Nanobody edits against the RelE protein

The target is the RelE protein from Methanosarcinaceae.

Target sequence: MYRIIYSPAAKRDLKRLPADVQDRVHDALEEIADDPYAHVKKLKTPYNSPIFAYRVGKYRVIMSIHDFELIILVLEVGDRKNIYRKF

Starting nanobody, numbered sequentially along its chain: QVQLQESGGGLVQPGGSLRLSCAASGFTFSKSSMYWVRQAPEKGLEWVSTILSSSGATYYADSVKGRFTVSRDNAKNTLYLQMNSLKPEDAAQYYCAKDKERFPGEPSYYRGQGTQVTVSS

Backbone model:
Amino acid sequence: MYRIIYSPAAKRDLKRLPADVQDRVHDALEEIADDPYAHVKKLKTPYNSPIFAYRVGKYRVIMSIHDFELIILVLEVGDRKNIYRKF
Amino acid sequence: QVQLQESGGGLVQPGGSLRLSCAASGFTFSKSSMYWVRQAPEKGLEWVSTILSSSGATYYADSVKGRFTVSRDNAKNTLYLQMNSLKPEDAAQYYCAKDKERFPGEPSYYRGQGTQVTVSS
């Protein structure tokens, strides 16, 4: 089962969201942590970096998955129309 | 102060059963997903089981699946691990654990002192 950790950017993103959205993101990520690859989409990136997206309502959660460490690193949370520009 | 106290360990023969308990205080137990981990001598920590606070869903390491059952009693702030069909390789110090933060920046746990499980004939 993967452990979920949050980048400083993701923590800042979450703080700007309503508390109920924070709870929904938290709970949604815990529900997939046993088998994240069954639930996420790999994003196309300029350097083919292993970056994935998971939808929670109107928001997207951007993450990297580290199989050796069994870690999901949450990179961003936000409105899906703006997330691609950062990657 | 987060406090976790494991109990119920002991000496059993192969094929025996034990029920571990974890008394929790200092946090809202019903809102926290909980874990069981174990450590055998000269080995790292091994994840055993998880029970989610959101859905109550349970997950198990392959080595214990079908033999161990995690459960919780939110009214008593207590986590349980029922261990059946115990094997010598299950011998370890068992800890209950929770994440230190809701949105942690690094992998870390609160855990108790542990309870020892010994399996020998």
């Amino acid at each position: 089962m993967y452990r979920i950790i949050y980048s400083p950017a993701a923590k800042r993103d979450l703080k700007r969201l309503p508390a109920d959205v924070q709870d929904r993101v938290h709970d949604a990520l815990e529900e997939i942590a046993d088998d994240p690859y069954a639930h996420v989409k790999k994003l196309k990136t300029p350097y083919n970096s292993p970056i994935f997206a998971y939808r929670v309502g109107k928001y997207r959660v951007i993450m990297s998955i580290h199989d050796f460490e069994l870690i999901i690193l949450v990179l961003e949370v936000g409105d899906r129309k703006n997330i691609y520009r950062k990657f | 102060q987060v406090q976790l106290q494991e109990s119920g360990g002991g000496l059993v023969q192969p094929g025996g059963s034990l029920r571990l308990s974890c008394a929790a205080s200092g946090f809202t137990f019903s809102k926290s997903s909980m874990y069981w981990v174990r450590q055998a001598p000269e080995k790292g920590l091994e994840w055993v089981s998880t029970i989610l606070s959101s859905s109550g869903a349970t997950y198990y390491a392959d080595s214990v699946k079908g033999r161990f059952t995690v459960s919780r009693d939110n009214a008593k702030n207590t986590l349980y691990l029922q261990m059946n069909s115990l094997k010598p390789e299950d011998a370890a110090q068992y800890y209950c654990a929770k994440d230190k933060e809701r949105f942690p920046g690094e992998p870390s746990y609160y855990r108790g002192q542990g309870t020892q499980v010994t399996v020998s004939s």

Every structure and outcome here comes from computational prediction, and none is measured in a laboratory.

1. Would you expect p.Tyr35Thr in CDR1 and p.Tyr109Arg in CDR3 to destabilise the binder–target complex? Result: Yes, it is predicted to be greatly destabilised. In the parent, meaning the best design so far, Tyr35 grazes target Glu30, while Tyr109 packs against and hydrogen-bonds to target Arg3. The variant cannot be placed reliably. Repulsion between arginines may contribute, but this round does not separate the edits.

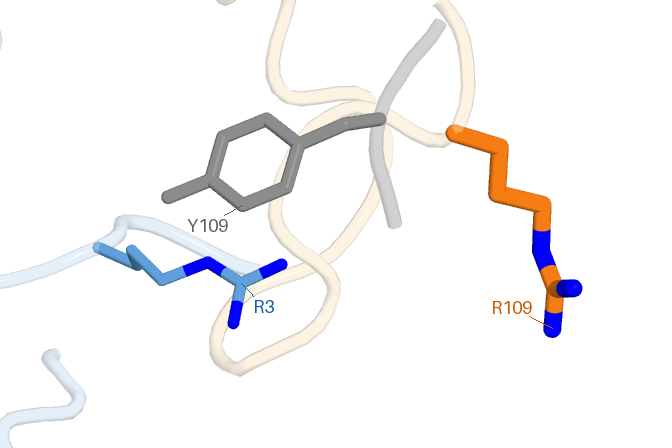
Edit p.Tyr109Arg overlaid on the parent's pose near target Arg3, with the old side chain gray, the new one orange and the target blue. Throughout, dashed lines are the polar contacts of just the one model drawn; the text goes by what most predictions agree on, which may be fewer bonds.

2. Does p.Glu106Asp in CDR3 compromise binding? Result: No, it strengthens predicted binding, and this variant becomes the parent. Glu106 only brushes target Ile5; the shorter aspartate also brushes target Arg3. Binder Arg102 gains a hydrogen bond to target His26 and loses packing against target Asp23. An acid near Arg3 may help, though such faint contacts explain little.

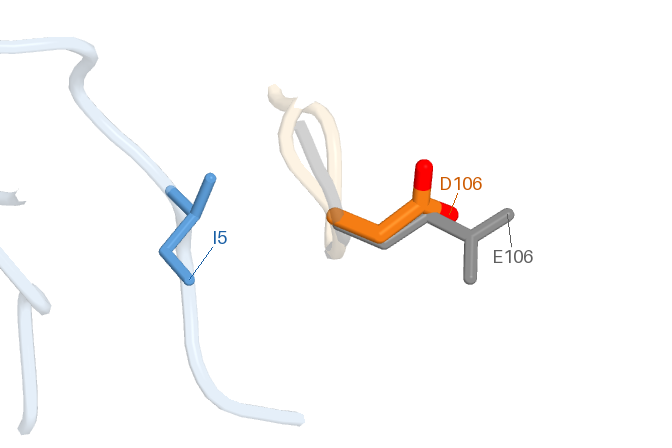
Edit p.Glu106Asp beside target Ile5.

3. After p.Leu52Tyr in CDR2, does the binder hold the target more or less avidly? Result: Far less avidly, the prediction suggests. Leu52 rests against target Glu30 and Glu31, whereas tyrosine rests against Met1 and Glu30. Binder Ser54 and Arg102 lose hydrogen bonds to target Glu31 and His26, so the larger ring probably disturbs the fit along this helix.

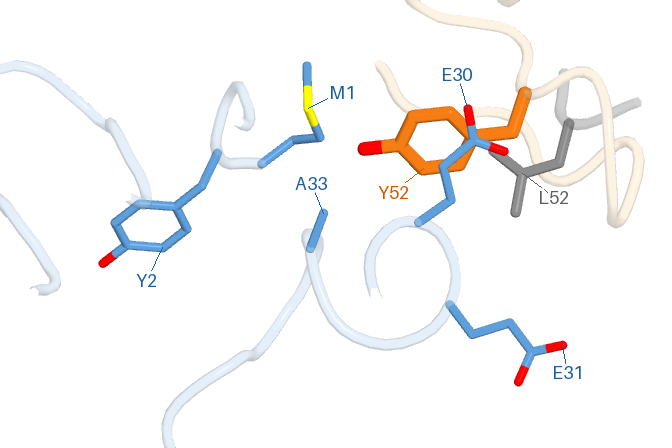
Edit p.Leu52Tyr among target Met1, Glu30 and Glu31.

4. Does p.Pro107Ile in CDR3 make the binder stick better? Result: No, modelled binding is worse. Isoleucine keeps the backbone hydrogen bond to target Arg3 and adds packing against target Ile71, but binder Tyr109 and Arg102 lose hydrogen bonds to target Arg3 and His26. Proline's rigid ring may hold the loop in a useful shape.

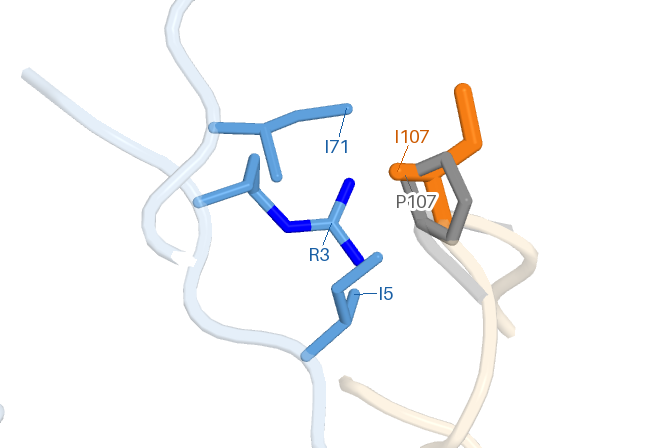
Edit p.Pro107Ile with target Arg3, Ile5 and Ile71.

5. Assume p.Arg102Gln is introduced into CDR3. Is binding predicted to drop? Result: Yes, steeply. Arg102 forms a salt bridge with target Asp23 and both packs against and hydrogen-bonds to target His26. With glutamine, no dependable binding arrangement emerges. Losing a positive charge near Asp23, with nothing to compensate, is a plausible cause.

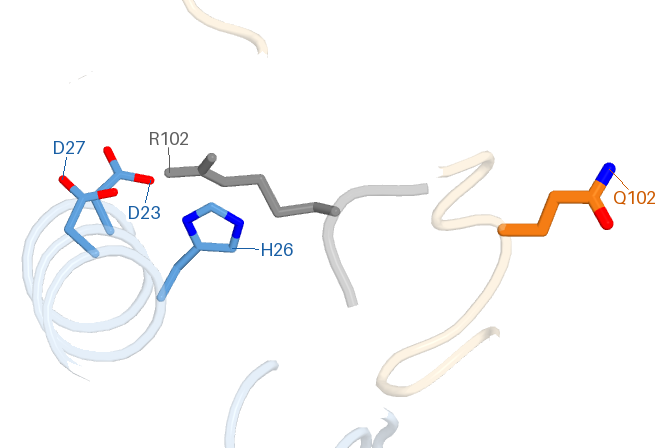
Edit p.Arg102Gln overlaid on the parent's pose near target Asp23, His26 and Asp27.

6. What happens to affinity when p.Ser54Arg and p.Ser55His enter CDR2? Result: Predicted affinity falls sharply. Both serines hydrogen-bond to target Glu31. Arg54 forms salt bridges with target Asp27 and Glu31, but His55 scarcely reaches Glu31, and binder Arg102 loses its hydrogen bond to target His26. The new charge pairs apparently cannot replace the serines' close fit, although neither edit can be blamed alone.

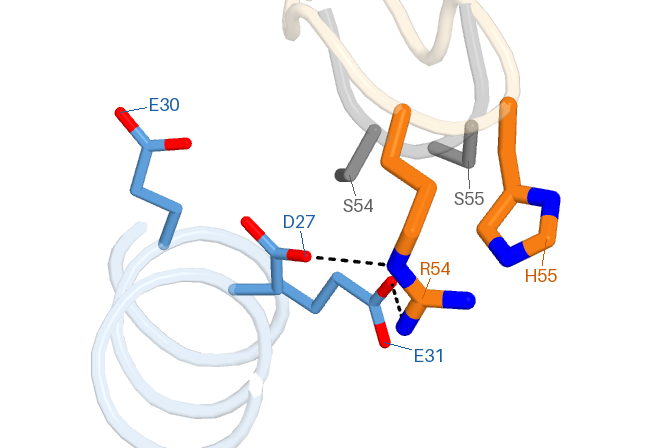
Edits p.Ser54Arg and p.Ser55His facing target Asp27, Glu30 and Glu31.

7. Would you expect p.Ser32Tyr in CDR1 and p.Ala57Ser in CDR2 to destabilise the complex? Result: No, it is predicted to be stabilised, and both edits join the parent. Position 32 has no lasting target contact before or after, while Ser57 newly grazes target Glu31. Binder Phe103 gains a backbone hydrogen bond to target Lys11 and binder Pro104 gains packing against target Ile5, though binder Arg102 and Tyr109 lose hydrogen bonds. These scattered shifts single out neither edit.

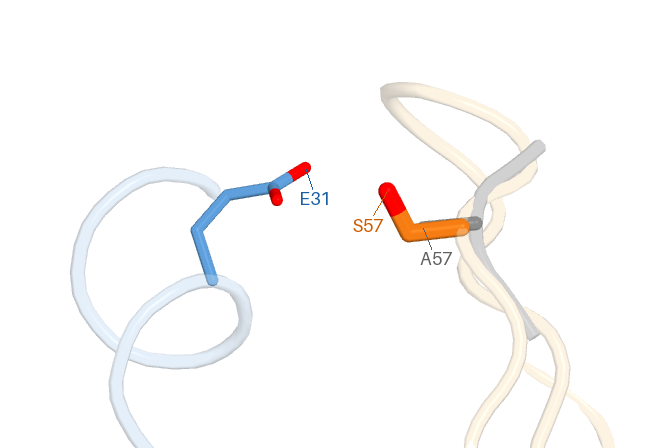
Edit p.Ala57Ser beside target Glu31.

8. Does p.Asp99Tyr in CDR3 compromise binding? Result: Yes, predicted binding is badly compromised. Asp99 lies near the like-charged target Glu30 but forms a salt bridge with target Arg3. Tyrosine merely packs against Arg3, and binder Pro107 loses its hold on target Arg3 and Ile71. The salt bridge seems worth more than relief from the repulsion.

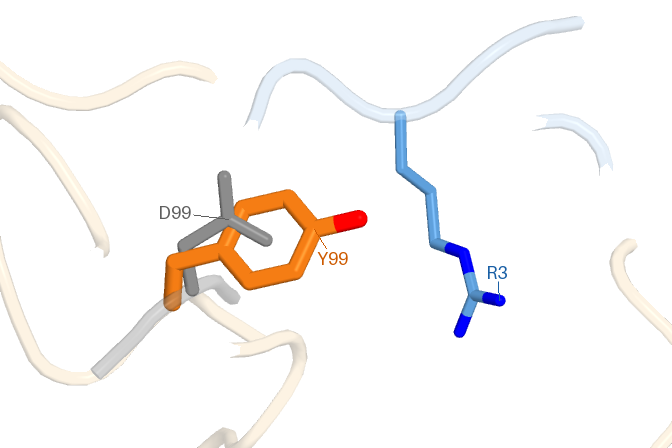
Edit p.Asp99Tyr beside target Arg3.

9. After p.Ser57Pro in CDR2, does the binder bind more or less avidly? Result: Less avidly, by prediction. The light contact with target Glu31 disappears, as do the Phe103 and Pro104 contacts gained in round 7, although binder Arg102 returns to target His26. Proline may constrain the backbone in a way that shifts the whole fit.

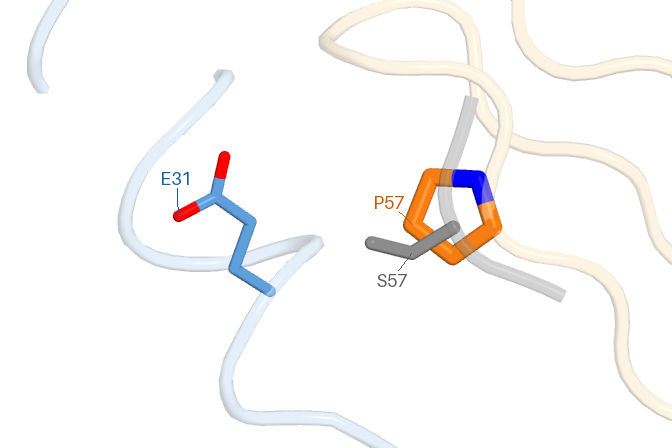
Edit p.Ser57Pro with target Glu31.

10. Does p.Pro107Asp make the binder stick better? Result: No, computed binding is much worse. The backbone hydrogen bond to target Arg3 survives, but packing against target Ile71 goes, and binder Pro104 and Tyr109 lose packing against target Ile5 and Arg3. New polar contacts along the target helix do not compensate. Aspartate probably suits neither the loop's shape nor this hydrophobic patch.

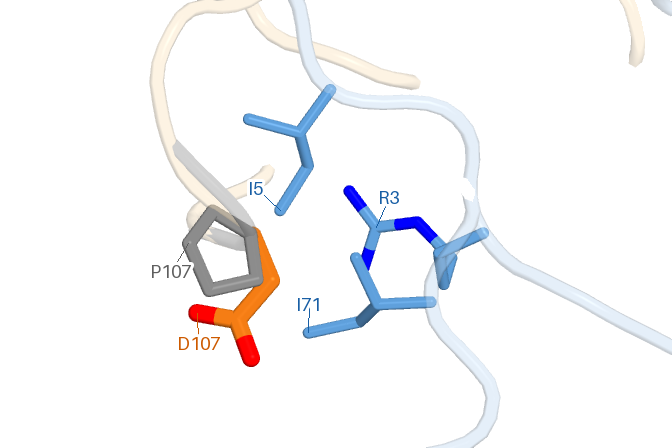
Edit p.Pro107Asp with target Arg3, Ile5 and Ile71.

11. Assume p.Arg102Tyr is introduced. Is binding predicted to drop? Result: Yes, by a wide margin. In this parent, Arg102 forms salt bridges with target Asp23 and Asp27. Neutral tyrosine can form neither, which may explain why this variant has no reliable placement on the target.

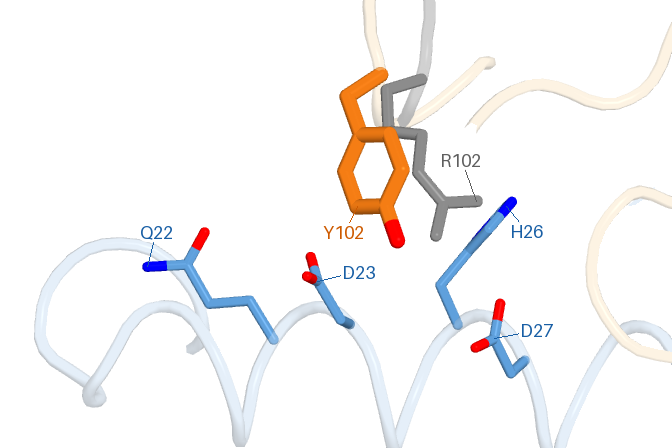
Edit p.Arg102Tyr near target Gln22, Asp23, His26 and Asp27.

12. What happens to affinity when p.Tyr109Leu enters CDR3? Result: Predicted affinity rises, and the edit is carried forward. Leucine packs against target Arg3 as tyrosine does, while binder Ser108 loses a backbone hydrogen bond to that residue. Tyr109 already lacks its hydrogen bond in the parent, so a smaller nonpolar group may suffice, but the contacts do not explain the gain.

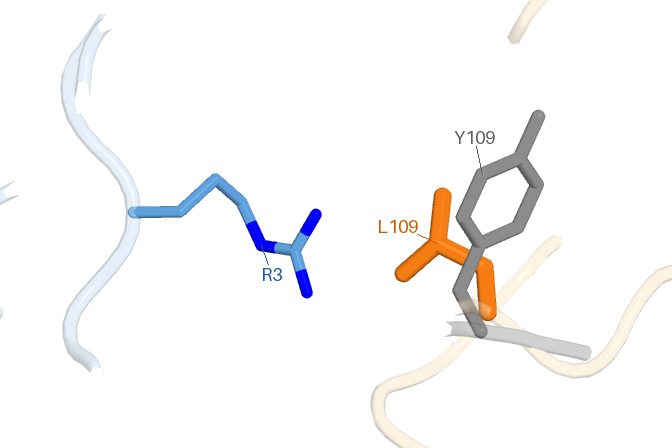
Edit p.Tyr109Leu beside target Arg3.

13. Would you expect p.Ser54Lys to destabilise the complex? Result: No, predicted stability stays about the same, and the parent keeps serine. Lysine preserves packing against target Asp27 but gives up the hydrogen bond to target Glu31. General attraction to this acidic surface may offset that loss.

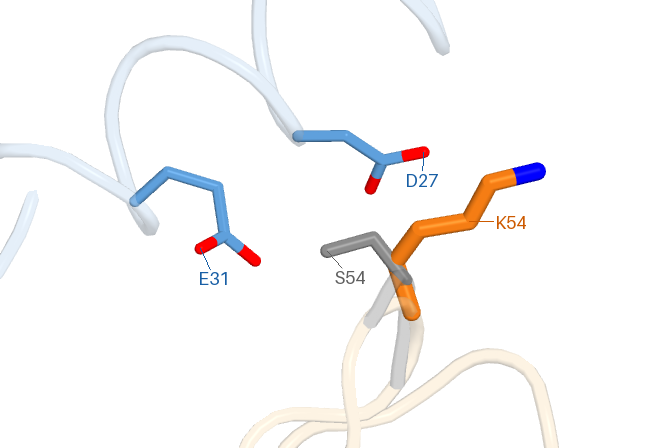
Edit p.Ser54Lys with target Asp27 and Glu31.

14. Does p.Phe103Asp in CDR3 compromise binding? Result: Yes, modelled binding suffers severely. Phe103 nestles among target Tyr6, Leu14, Gln22 and His26, spanning a strand and the neighbouring helices. The variant finds no convincing position, probably because a short, charged side chain cannot fill this pocket and is costly to bury.

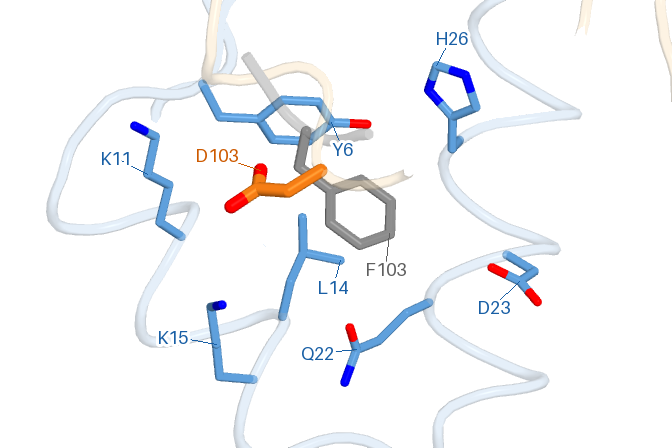
Edit p.Phe103Asp among target Tyr6, Leu14, Gln22 and His26.

15. After p.Lys31Arg in CDR1 and p.Arg102Tyr, does the binder bind more or less avidly? Result: Apparently neither; predicted binding is about level, and the parent stays. Arg31 keeps lysine's salt bridge with target Asp23. Tyr102 replaces arginine's salt bridges with hydrogen bonds to target Asp23 and His26 and packing against His26. Binder Ser53 also gains a hydrogen bond to target Glu30. The contrast with round 11 suggests that context matters: Arg31, Leu109 or both may make tyrosine tolerable.

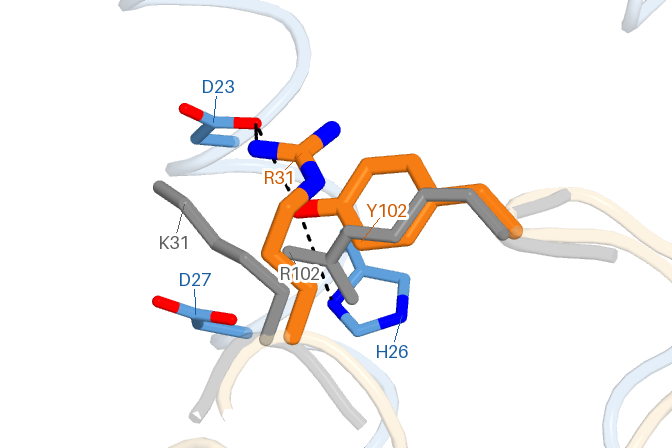
Edits p.Arg102Tyr and p.Lys31Arg near target Asp23, His26 and Asp27.

16. Do p.Ser54Glu and p.Pro107Gln make the binder stick better? Result: No, predicted binding worsens. Glu54 loses the hydrogen bond to target Glu31 and brings negative charge close to target Asp27. Gln107 retains proline's contacts and adds a hydrogen bond to the backbone of target Glu69. Repulsion, a looser loop or both could be responsible.

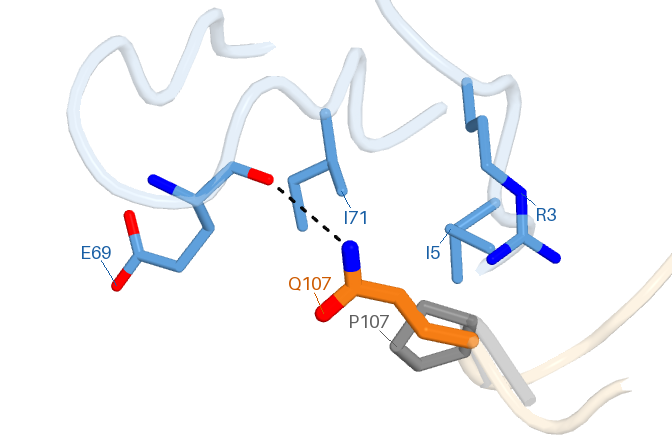
Edit p.Pro107Gln with target Arg3, Ile5, Glu69 and Ile71.

The best design comes from round 12 and carries p.Ser32Tyr, p.Ala57Ser, p.Glu106Asp and p.Tyr109Leu. It is predicted to bind far better than the start, with a confidently modelled interface.

Final sequence: QVQLQESGGGLVQPGGSLRLSCAASGFTFSKYSMYWVRQAPEKGLEWVSTILSSSGSTYYADSVKGRFTVSRDNAKNTLYLQMNSLKPEDAAQYYCAKDKERFPGDPSLYRGQGTQVTVSS

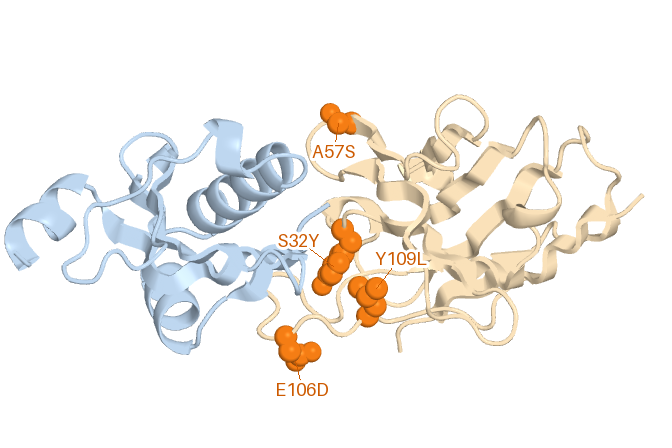
The whole final complex, with the target pale blue, the binder pale orange and side chains that differ from the start as orange spheres.

The predictions favor a binder whose CDR3 combines packing with well-placed charge. Aromatic Phe103 fills the pocket by target Tyr6 and Leu14, and Pro104 pairs its backbone with that of Tyr6. Rigid Pro107 covers target Ile5 and Ile71, while acidic Asp99 and nonpolar Leu109 engage target Arg3. Basic Lys31 and Arg102 meet the acidic patch formed by target Asp23 and Asp27.

In CDR2, they favor medium-sized Leu52 against target Met1, Glu30 and Glu31, with the small hydrogen-bond donors Ser54 and Ser55 facing Glu31, although lysine is tolerated at binder position 54. Binder Trp47, Thr50 and Tyr59 also pack around target Met1, but no round tests them.

The predictions argue against tyrosine at binder positions 52 and 99, proline at 57, aspartate at 103, and replacing Pro107. Replacing Arg102 is also risky: tyrosine holds level there only alongside other edits.